The target is thymidylate synthase: MERKYELSTGILECYPLYAIFHFNAPFYDRDEAKEFVQTIDTHYKNRKCVVISNREMAKNVNPEVYNSVKSKCVIGIAIVSNSEIVKKEAYNEQGLFEGAFSYFGTIEEAEDWAKTVISDY

The starting antibody Fv, numbered sequentially along each chain: VH: QVHLQQSGAELMKPGASVKISCKATGYTLTAFSLEWVKQRPGHGLEWLGEIMPSVGFAHYNEKFKGKATFTTDTSSNTAYMQLSSLTSEDSAVYYCSRKLLAFRKNYWGQGTSVTVSS VL: DIVMTQATPSIPVTPGESVSISCRSNKSLDDSDVPSFLYWFLQRPGQSPRLLIFRTSNRASGVPDRFSGSGSGTAFTLRISRVEAADVGIYFCLQRVGFSRTFGAGTKLELK

Co-folded model of the target and the binder:
Amino acid sequence: MERKYELSTGILECYPLYAIFHFNAPFYDRDEAKEFVQTIDTHYKNRKCVVISNREMAKNVNPEVYNSVKSKCVIGIAIVSNSEIVKKEAYNEQGLFEGAFSYFGTIEEAEDWAKTVISDY
Amino acid sequence: QVHLQQSGAELMKPGASVKISCKATGYTLTAFSLEWVKQRPGHGLEWLGEIMPSVGFAHYNEKFKGKATFTTDTSSNTAYMQLSSLTSEDSAVYYCSRKLLAFRKNYWGQGTSVTVSS
Amino acid sequence: DIVMTQATPSIPVTPGESVSISCRSNKSLDDSDVPSFLYWFLQRPGQSPRLLIFRTSNRASGVPDRFSGSGSGTAFTLRISRVEAADVGIYFCLQRVGFSRTFGAGTKLELK
Repeated sequence: MERKYELSTGILECYPLYAIFHFNAPFYDRDEAKEFVQTIDTHYKNRKCVVISNREMAKNVNPEVYNSVKSKCVIGIAIVSNSEIVKKEAYNEQGLFEGAFSYFGTIEEAEDWAKTVISDY
Repeated sequence: QVHLQQSGAELMKPGASVKISCKATGYTLTAFSLEWVKQRPGHGLEWLGEIMPSVGFAHYNEKFKGKATFTTDTSSNTAYMQLSSLTSEDSAVYYCSRKLLAFRKNYWGQGTSVTVSS
Repeated sequence: DIVMTQATPSIPVTPGESVSISCRSNKSLDDSDVPSFLYWFLQRPGQSPRLLIFRTSNRASGVPDRFSGSGSGTAFTLRISRVEAADVGIYFCLQRVGFSRTFGAGTKLELK
């Protein structure tokens, strides 16, 4: 782990190839996404990364943020959850994100996937 | 080396169904979403929809909902598209493509020609 | 619905010339903080489409710098400097705003 950041919406743990975001907030909209992207882009600079979003019952993520707030570093997003509700929400987000997008039951699966995505870049 | 190999040309009668395959090599199918595109002479390119193979969920262009059905077989690393109730308007070349991404790399299958004759 | 229009169906060119291909939308493709979701593809005869430009102005992997994209709002341009014989084919624009995905009808580049 290179660094940990405390954001208004949760805890971001940055690793060399990916960051794990432990989402813990009532909502995630444009201002929250700007905070997130500014943190990611500042940390990774010219590097590329995958974001692993750890979500249990995340109900208030506005998927339109993918159209309005973009990172220069993030090339993939993995949603980690064991909730069928979050799984359906993740699929709707997938259509709006310009990058690799997938859903997993465990962080370990998402980490393995992140390495594949970075390797393909 | 990433490659998408599609099944061969199909000559079909109106009212039939056809299933087109798209086999991925050089990467694991579940790592990326797959899109399907239709091309008719004079009509350009039309996006049919996409599937997320890791969970099997598909988004369809509303115009093709009920016409096209996407599935995957992860054990054979192959995606499928089925077209139902074929008409002459379904005569086209159909492409699978690994989802258009900000990766600067974009992979397309070679296309599958479907001809629907009376 | 977002409709993409390529008003010129065919452009005859001589190798070495520069050419511009236009694409227009009926609705703005811009967001205030994000480059437009406008893409350019080339389809050579008998081949699958190939990505040239993503997000209006970014060249895809392996695309020479004589290809450039520009534009904003509803008007977009692909410029090809020093056209080569290998550039012959049909050029399509694509928008990818939200869940919407629509192509222009194409502009064919032909040798004179």

Every structure here is a computed model of target and binder, and every binding outcome is a prediction drawn from it, not a measurement.

## Variant 1: H:K99->R

H: and L: mark the binder's heavy and light chains; unprefixed residues are the target's. H:K99 lies in CDR-H3, with no contacts to assign because the starting complex cannot be modelled reliably. Arginine is predicted to be helpful, and this variant becomes the incumbent. H:R99 rests against Q94 and hydrogen-bonds to the backbone of Q94, F97 and G99. Its guanidinium can probably bridge carbonyls that lysine cannot reach together.

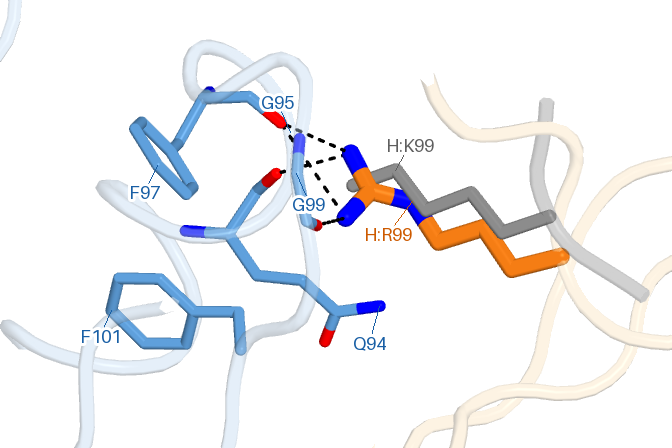
H:K99->R near Q94, F97 and G99, with the old side chain gray, the new one orange and target residues blue. These views use one predicted model apiece and draw its polar contacts as dashes; a bond that most other predictions lack is treated as absent in the text.

## Variant 2: H:F57->S

In CDR-H2, H:F57 lies against K87 and Y91 on a target helix. With serine, computed binding drops sharply and the model no longer settles on a pose. Serine is presumably too small and polar to cover that surface.

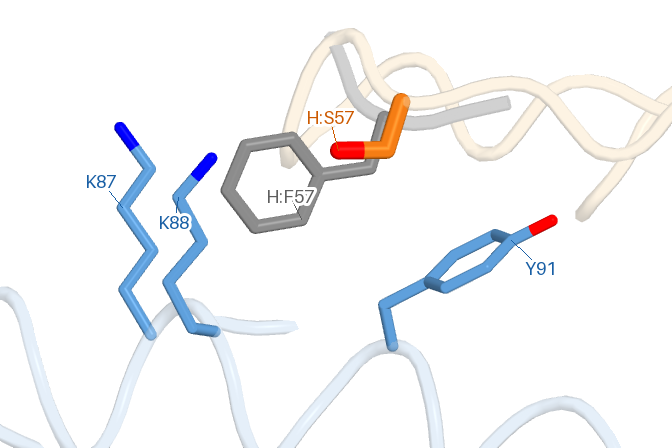
H:F57->S beside K87, K88 and Y91.

## Variant 3: H:H59->D + L:F37->G

H:H59 in CDR-H2 touches Y91, and L:F37 in CDR-L1 leans on E98. The pair is predicted to be very harmful, again leaving no dependable pose. Each mutation removes a ring from the interface, so either could be responsible.

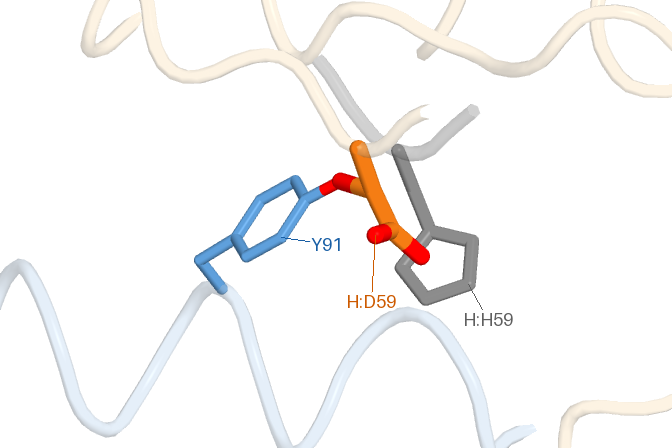
H:H59->D next to Y91.

## Variant 4: H:A31->Y + H:R104->K

H:A31 in CDR-H1 makes a backbone hydrogen bond to W113, while H:R104 in CDR-H3 only grazes Y121. The modelled interface improves greatly, and both mutations are carried forward. H:Y31 keeps the bond and lays its ring against F104, W113 and T116, where a strand meets a helix; H:K104 stays peripheral. The added burial is the likelier explanation, though neither mutation is tested alone.

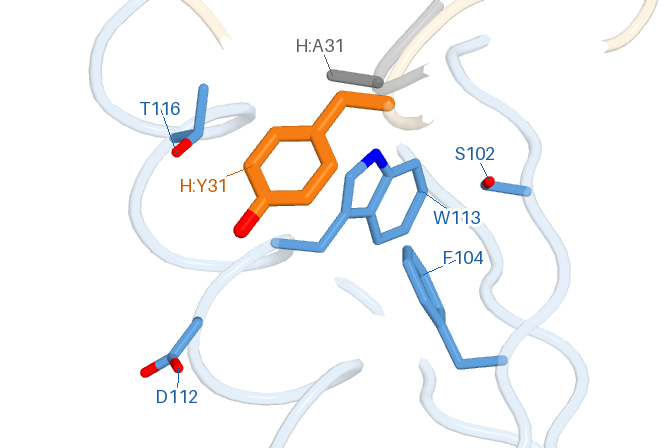
H:A31->Y among F104, W113 and T116.

## Variant 5: H:Y31->R + L:F99->W

H:Y31 covers F104, W113 and T116, and L:F99 in CDR-L3 contacts Y91, N92 and G95. Computed binding falls far below the incumbent's. H:R31 gains a salt bridge to D112 but gives up F104 and T116, while L:W99 moves off Y91 onto Q94, G95 and L96. The ion pair does not appear to repay the packing disturbed at the two sites.

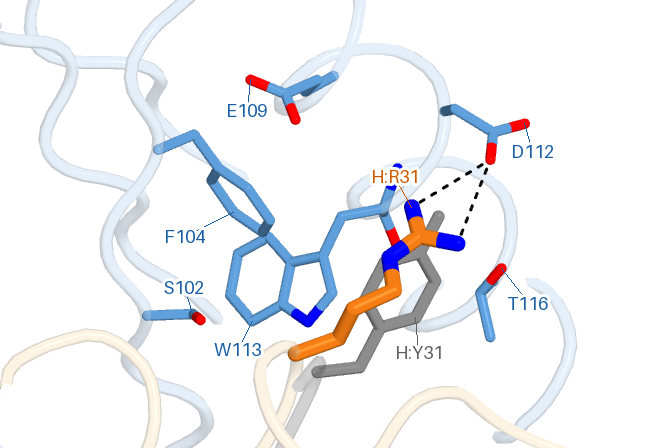
H:Y31->R with F104, D112, W113 and T116.

## Variant 6: L:F99->Y

Here L:F99, against Y91, N92 and G95, changes alone. Tyrosine is predicted to be harmless but no help, so the incumbent stays. L:Y99 retains only G95, suggesting that the phenylalanine's other contacts contribute little.

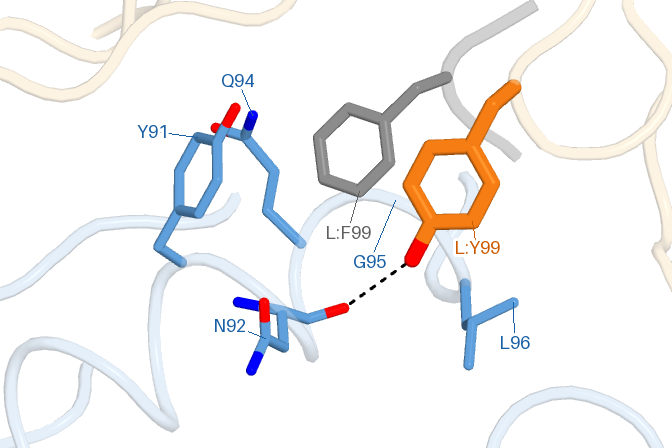
L:F99->Y near Y91, N92 and G95.

## Variant 7: H:Y31->A + L:F99->S

This variant removes both the H:Y31 ring from F104, W113 and T116 and the L:F99 ring from Y91, N92 and G95. The modelled interface deteriorates severely. H:A31 holds only its backbone bond, and L:S99 hardly reaches G95. Since variant 6 tolerates lost contacts at L:99, I suspect H:31, but the effects are not separated.

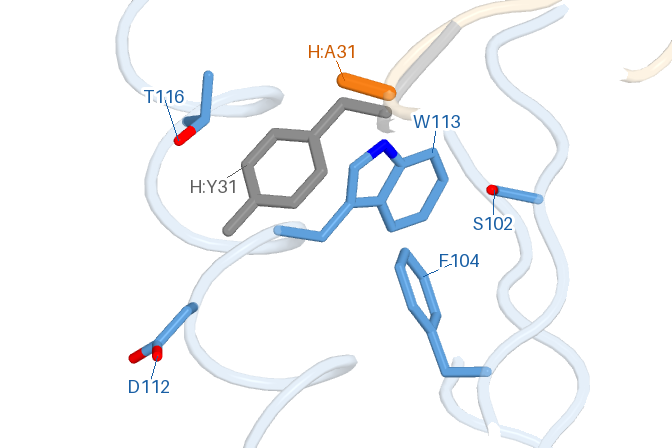
H:Y31->A facing F104, W113 and T116.

## Variant 8: H:V55->A + H:R99->D

H:V55 in CDR-H2 nestles among K87, Y91 and Y103; H:R99 bonds to the Q94 backbone. Computed binding goes down steeply. H:A55 merely brushes K87 and Y103, and H:D99 finds no lasting partner. Both plausibly cost something: alanine fills less space, and a carboxylate cannot donate hydrogen bonds to carbonyls.

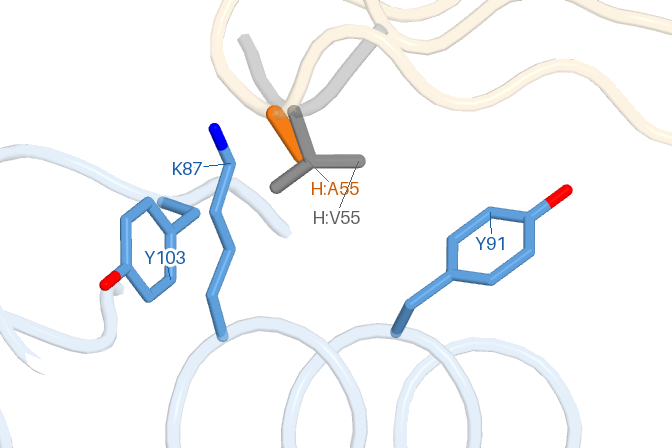
H:V55->A among K87, Y91 and Y103.

## Variant 9: H:M52->L

H:M52 in CDR-H2 reaches between helical Y91 and the strand residues F101 and S102. Leucine is predicted to be harmful. It touches Q94 instead, and light-chain contacts with N67 and Y91 disappear. This gap seems to suit a slender, flexible side chain better than a branched one.

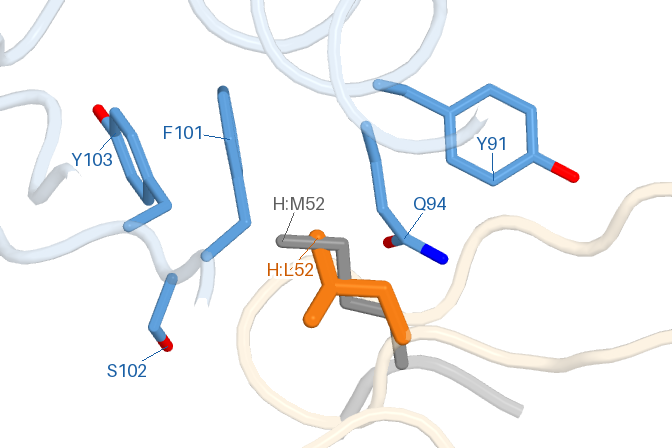
H:M52->L with Y91, Q94, F101 and S102.

## Variant 10: H:F103->L + L:S32->A

H:F103 in CDR-H3 sits against I75, V117 and Y121, and L:S32 in CDR-L1 has a backbone hydrogen bond to N67. The modelled interface deteriorates markedly. H:L103 keeps only Y121, and L:A32 disengages. Variant 6 loses the N67 bond without penalty, which points toward the underfilled hydrophobic patch as the cause.

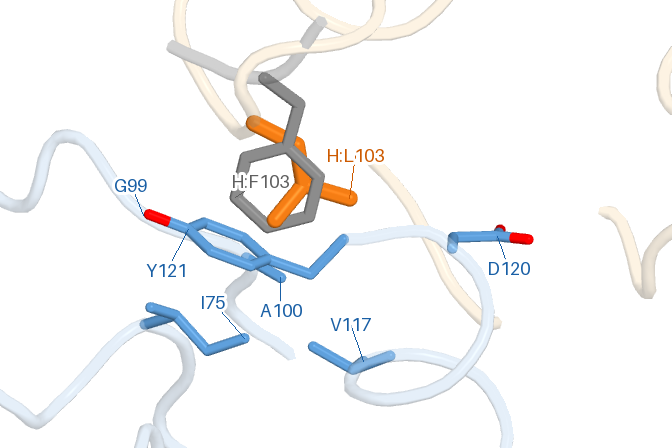
H:F103->L near I75, V117 and Y121.

## Variant 11: H:F57->Y

In the incumbent, H:F57 spans K87, K88 and Y91. Computed binding is essentially unchanged with tyrosine, which is not adopted. H:Y57 still covers K88 and Y91. Set beside the serine result, this suggests that bulk matters and a hydroxyl adds nothing.

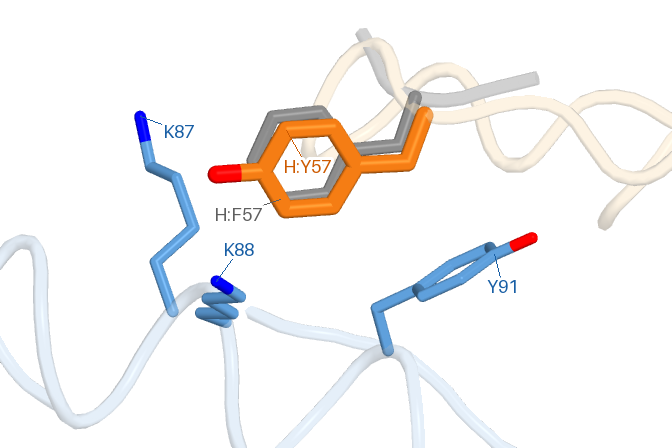
H:F57->Y alongside K87, K88 and Y91.

## Variant 12: L:F99->N

L:F99 meets Y91, N92 and G95 through packing alone. With asparagine, computed binding goes up, giving a new incumbent. L:N99 stays against Y91 and hydrogen-bonds to its backbone and to Q94, while L:R96 gains a bond to the E98 backbone. A compact amide apparently satisfies polar groups on this helix that a ring only covers.

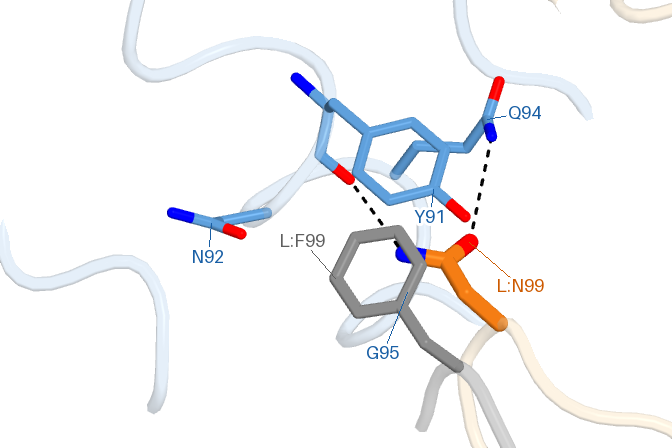
L:F99->N beside Y91 and Q94.

## Variant 13: H:Y107->R + L:D33->L

H:Y107 in CDR-H3 skims D120, and L:D33 in CDR-L1 makes a backbone hydrogen bond to N67. Together the mutations are predicted to be harmful. H:R107 forms no salt bridge or other stable contact, L:L33 only brushes E64 and N67, and L:P35 loses F97 and E98. A displaced CDR-L1 may contribute, but the blame cannot be divided.

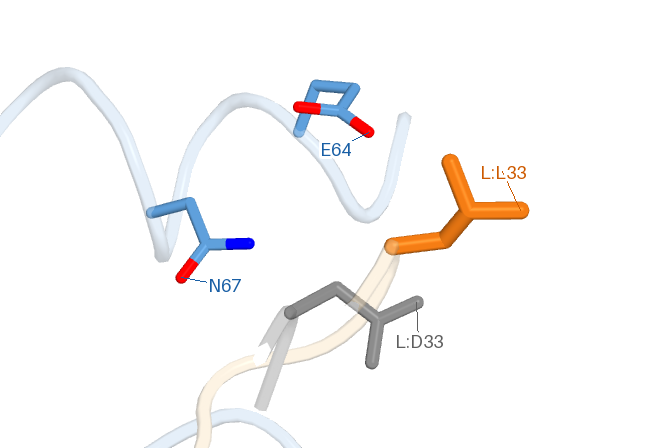
L:D33->L near E64 and N67.

## Variant 14: H:S54->P + H:Y107->R

H:S54 in CDR-H2 rests on Y103, and H:Y107 is at the fringe near D120. Computed binding drops a long way. The binder shifts, H:P54 scarcely meets S102 and Y103, and H:R107 again finds no partner. The steeper fall than in variant 13 suggests that proline, rigid and lacking an amide hydrogen, fits poorly against this strand.

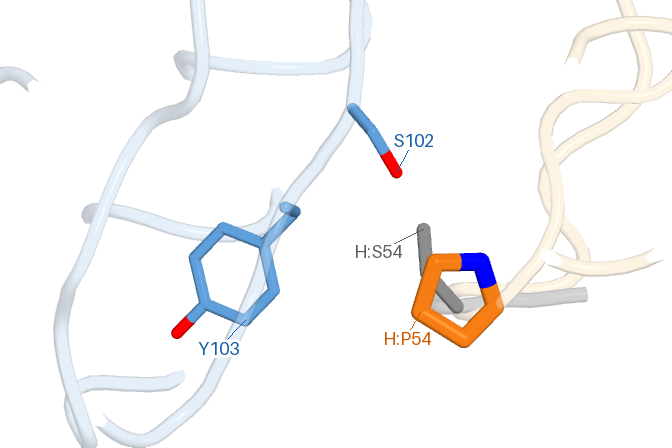
H:S54->P next to S102 and Y103.

## Variant 15: H:M52->L

This mutation returns in an incumbent carrying L:N99, where H:M52 contacts A90, Y91, F101 and S102. The modelled interface deteriorates, this time severely. H:L52 again touches only Q94, and the whole pose moves, costing CDR-L1 its hold on N67. Methionine probably helps set the register of the binder.

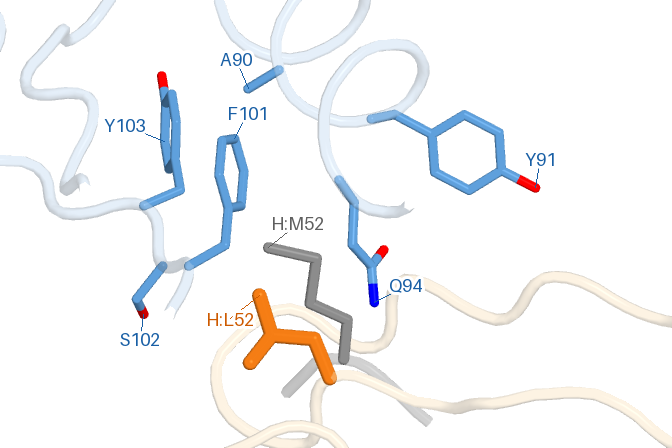
H:M52->L among A90, Y91, Q94, F101 and S102.

## Variant 16: H:F57->I + H:A102->S

H:F57 now touches just Y91, and H:A102 in CDR-H3 has no persistent contact. The combination is predicted to be helpful and becomes the incumbent. H:I57 engages both K88 and Y91, while H:S102 lightly meets E98 and Y121. A sizeable aliphatic group seems sufficient at H:57, although the gain could come from either mutation.

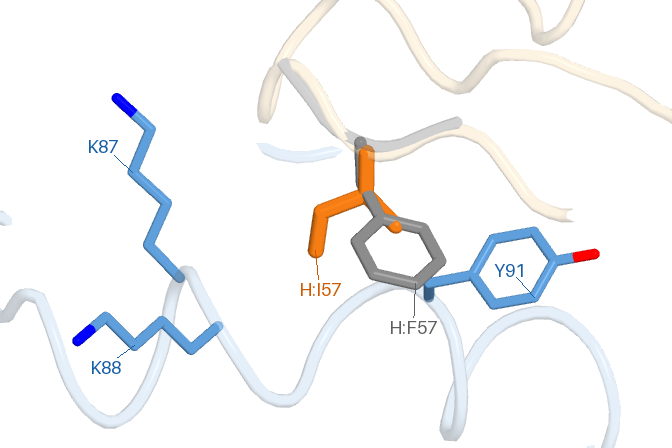
H:F57->I with K87, K88 and Y91.

## Variant 17: H:F103->W + L:D33->E

H:F103 contacts I75, A100, V117, D120 and Y121, whereas L:D33 is only just in reach of N67. The predicted effect is neutral, and the incumbent stands. H:W103 keeps the hydrophobic contacts and hydrogen-bonds to D120, and L:E33 remains marginal. Meanwhile H:Y31 loses a bond to D112 and H:F32 leaves T116, perhaps cancelling any gain.

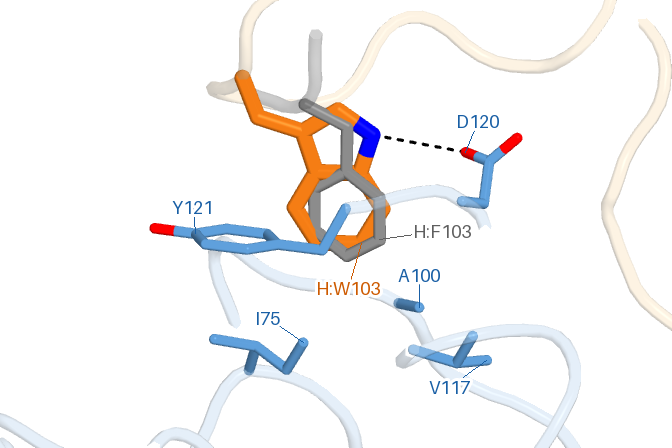
H:F103->W among I75, A100, V117, D120 and Y121.

## What the target wants

The best design is variant 16, which carries H:A31->Y + H:F57->I + H:K99->R + H:A102->S + H:R104->K + L:F99->N. It has a confidently modelled interface, and its predicted binding is far better than the start's.

Its sequence: VH: QVHLQQSGAELMKPGASVKISCKATGYTLTYFSLEWVKQRPGHGLEWLGEIMPSVGIAHYNEKFKGKATFTTDTSSNTAYMQLSSLTSEDSAVYYCSRRLLSFKKNYWGQGTSVTVSS VL: DIVMTQATPSIPVTPGESVSISCRSNKSLDDSDVPSFLYWFLQRPGQSPRLLIFRTSNRASGVPDRFSGSGSGTAFTLRISRVEAADVGIYFCLQRVGNSRTFGAGTKLELK

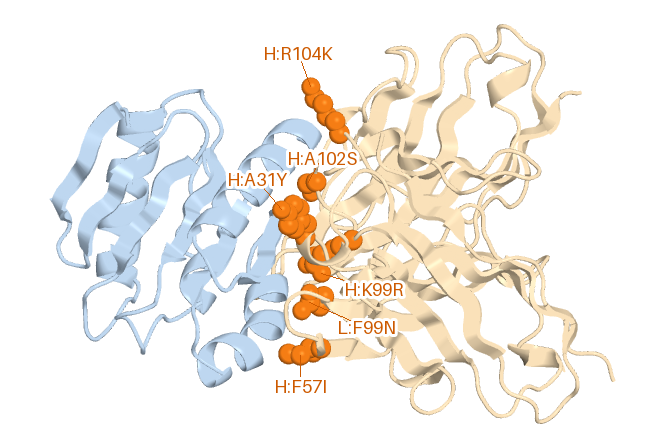
The final complex, with the target pale blue, the binder pale orange and side chains that differ from the start as orange spheres.

The predictions favor well-fitted packing around a polar center. H:31 suits tyrosine against F104, W113 and T116, and H:103 a large aromatic against I75, V117 and Y121, though both preferences rest on paired mutations. Around Y91, the models favor methionine at H:52 and a substantial hydrophobic side chain at H:57, with H:V55 and H:H59 best left in place.

Near Q94 they favor hydrogen-bonding side chains: asparagine at L:99 and arginine at H:99, although the arginine's early backbone bonds give way to simple contact with Q94. The final model also has H:S33 and H:E50 bonded to Q94, and untested salt bridges from H:R98 to D120 and L:R55 to E98.

The clearest things to avoid are leucine at H:52 and serine at H:57. With less certainty, the predictions also argue against proline at H:54, aspartate at H:99, shrinking the aromatic anchors, and placing arginine at H:31 or H:107 merely because an acidic target residue is nearby.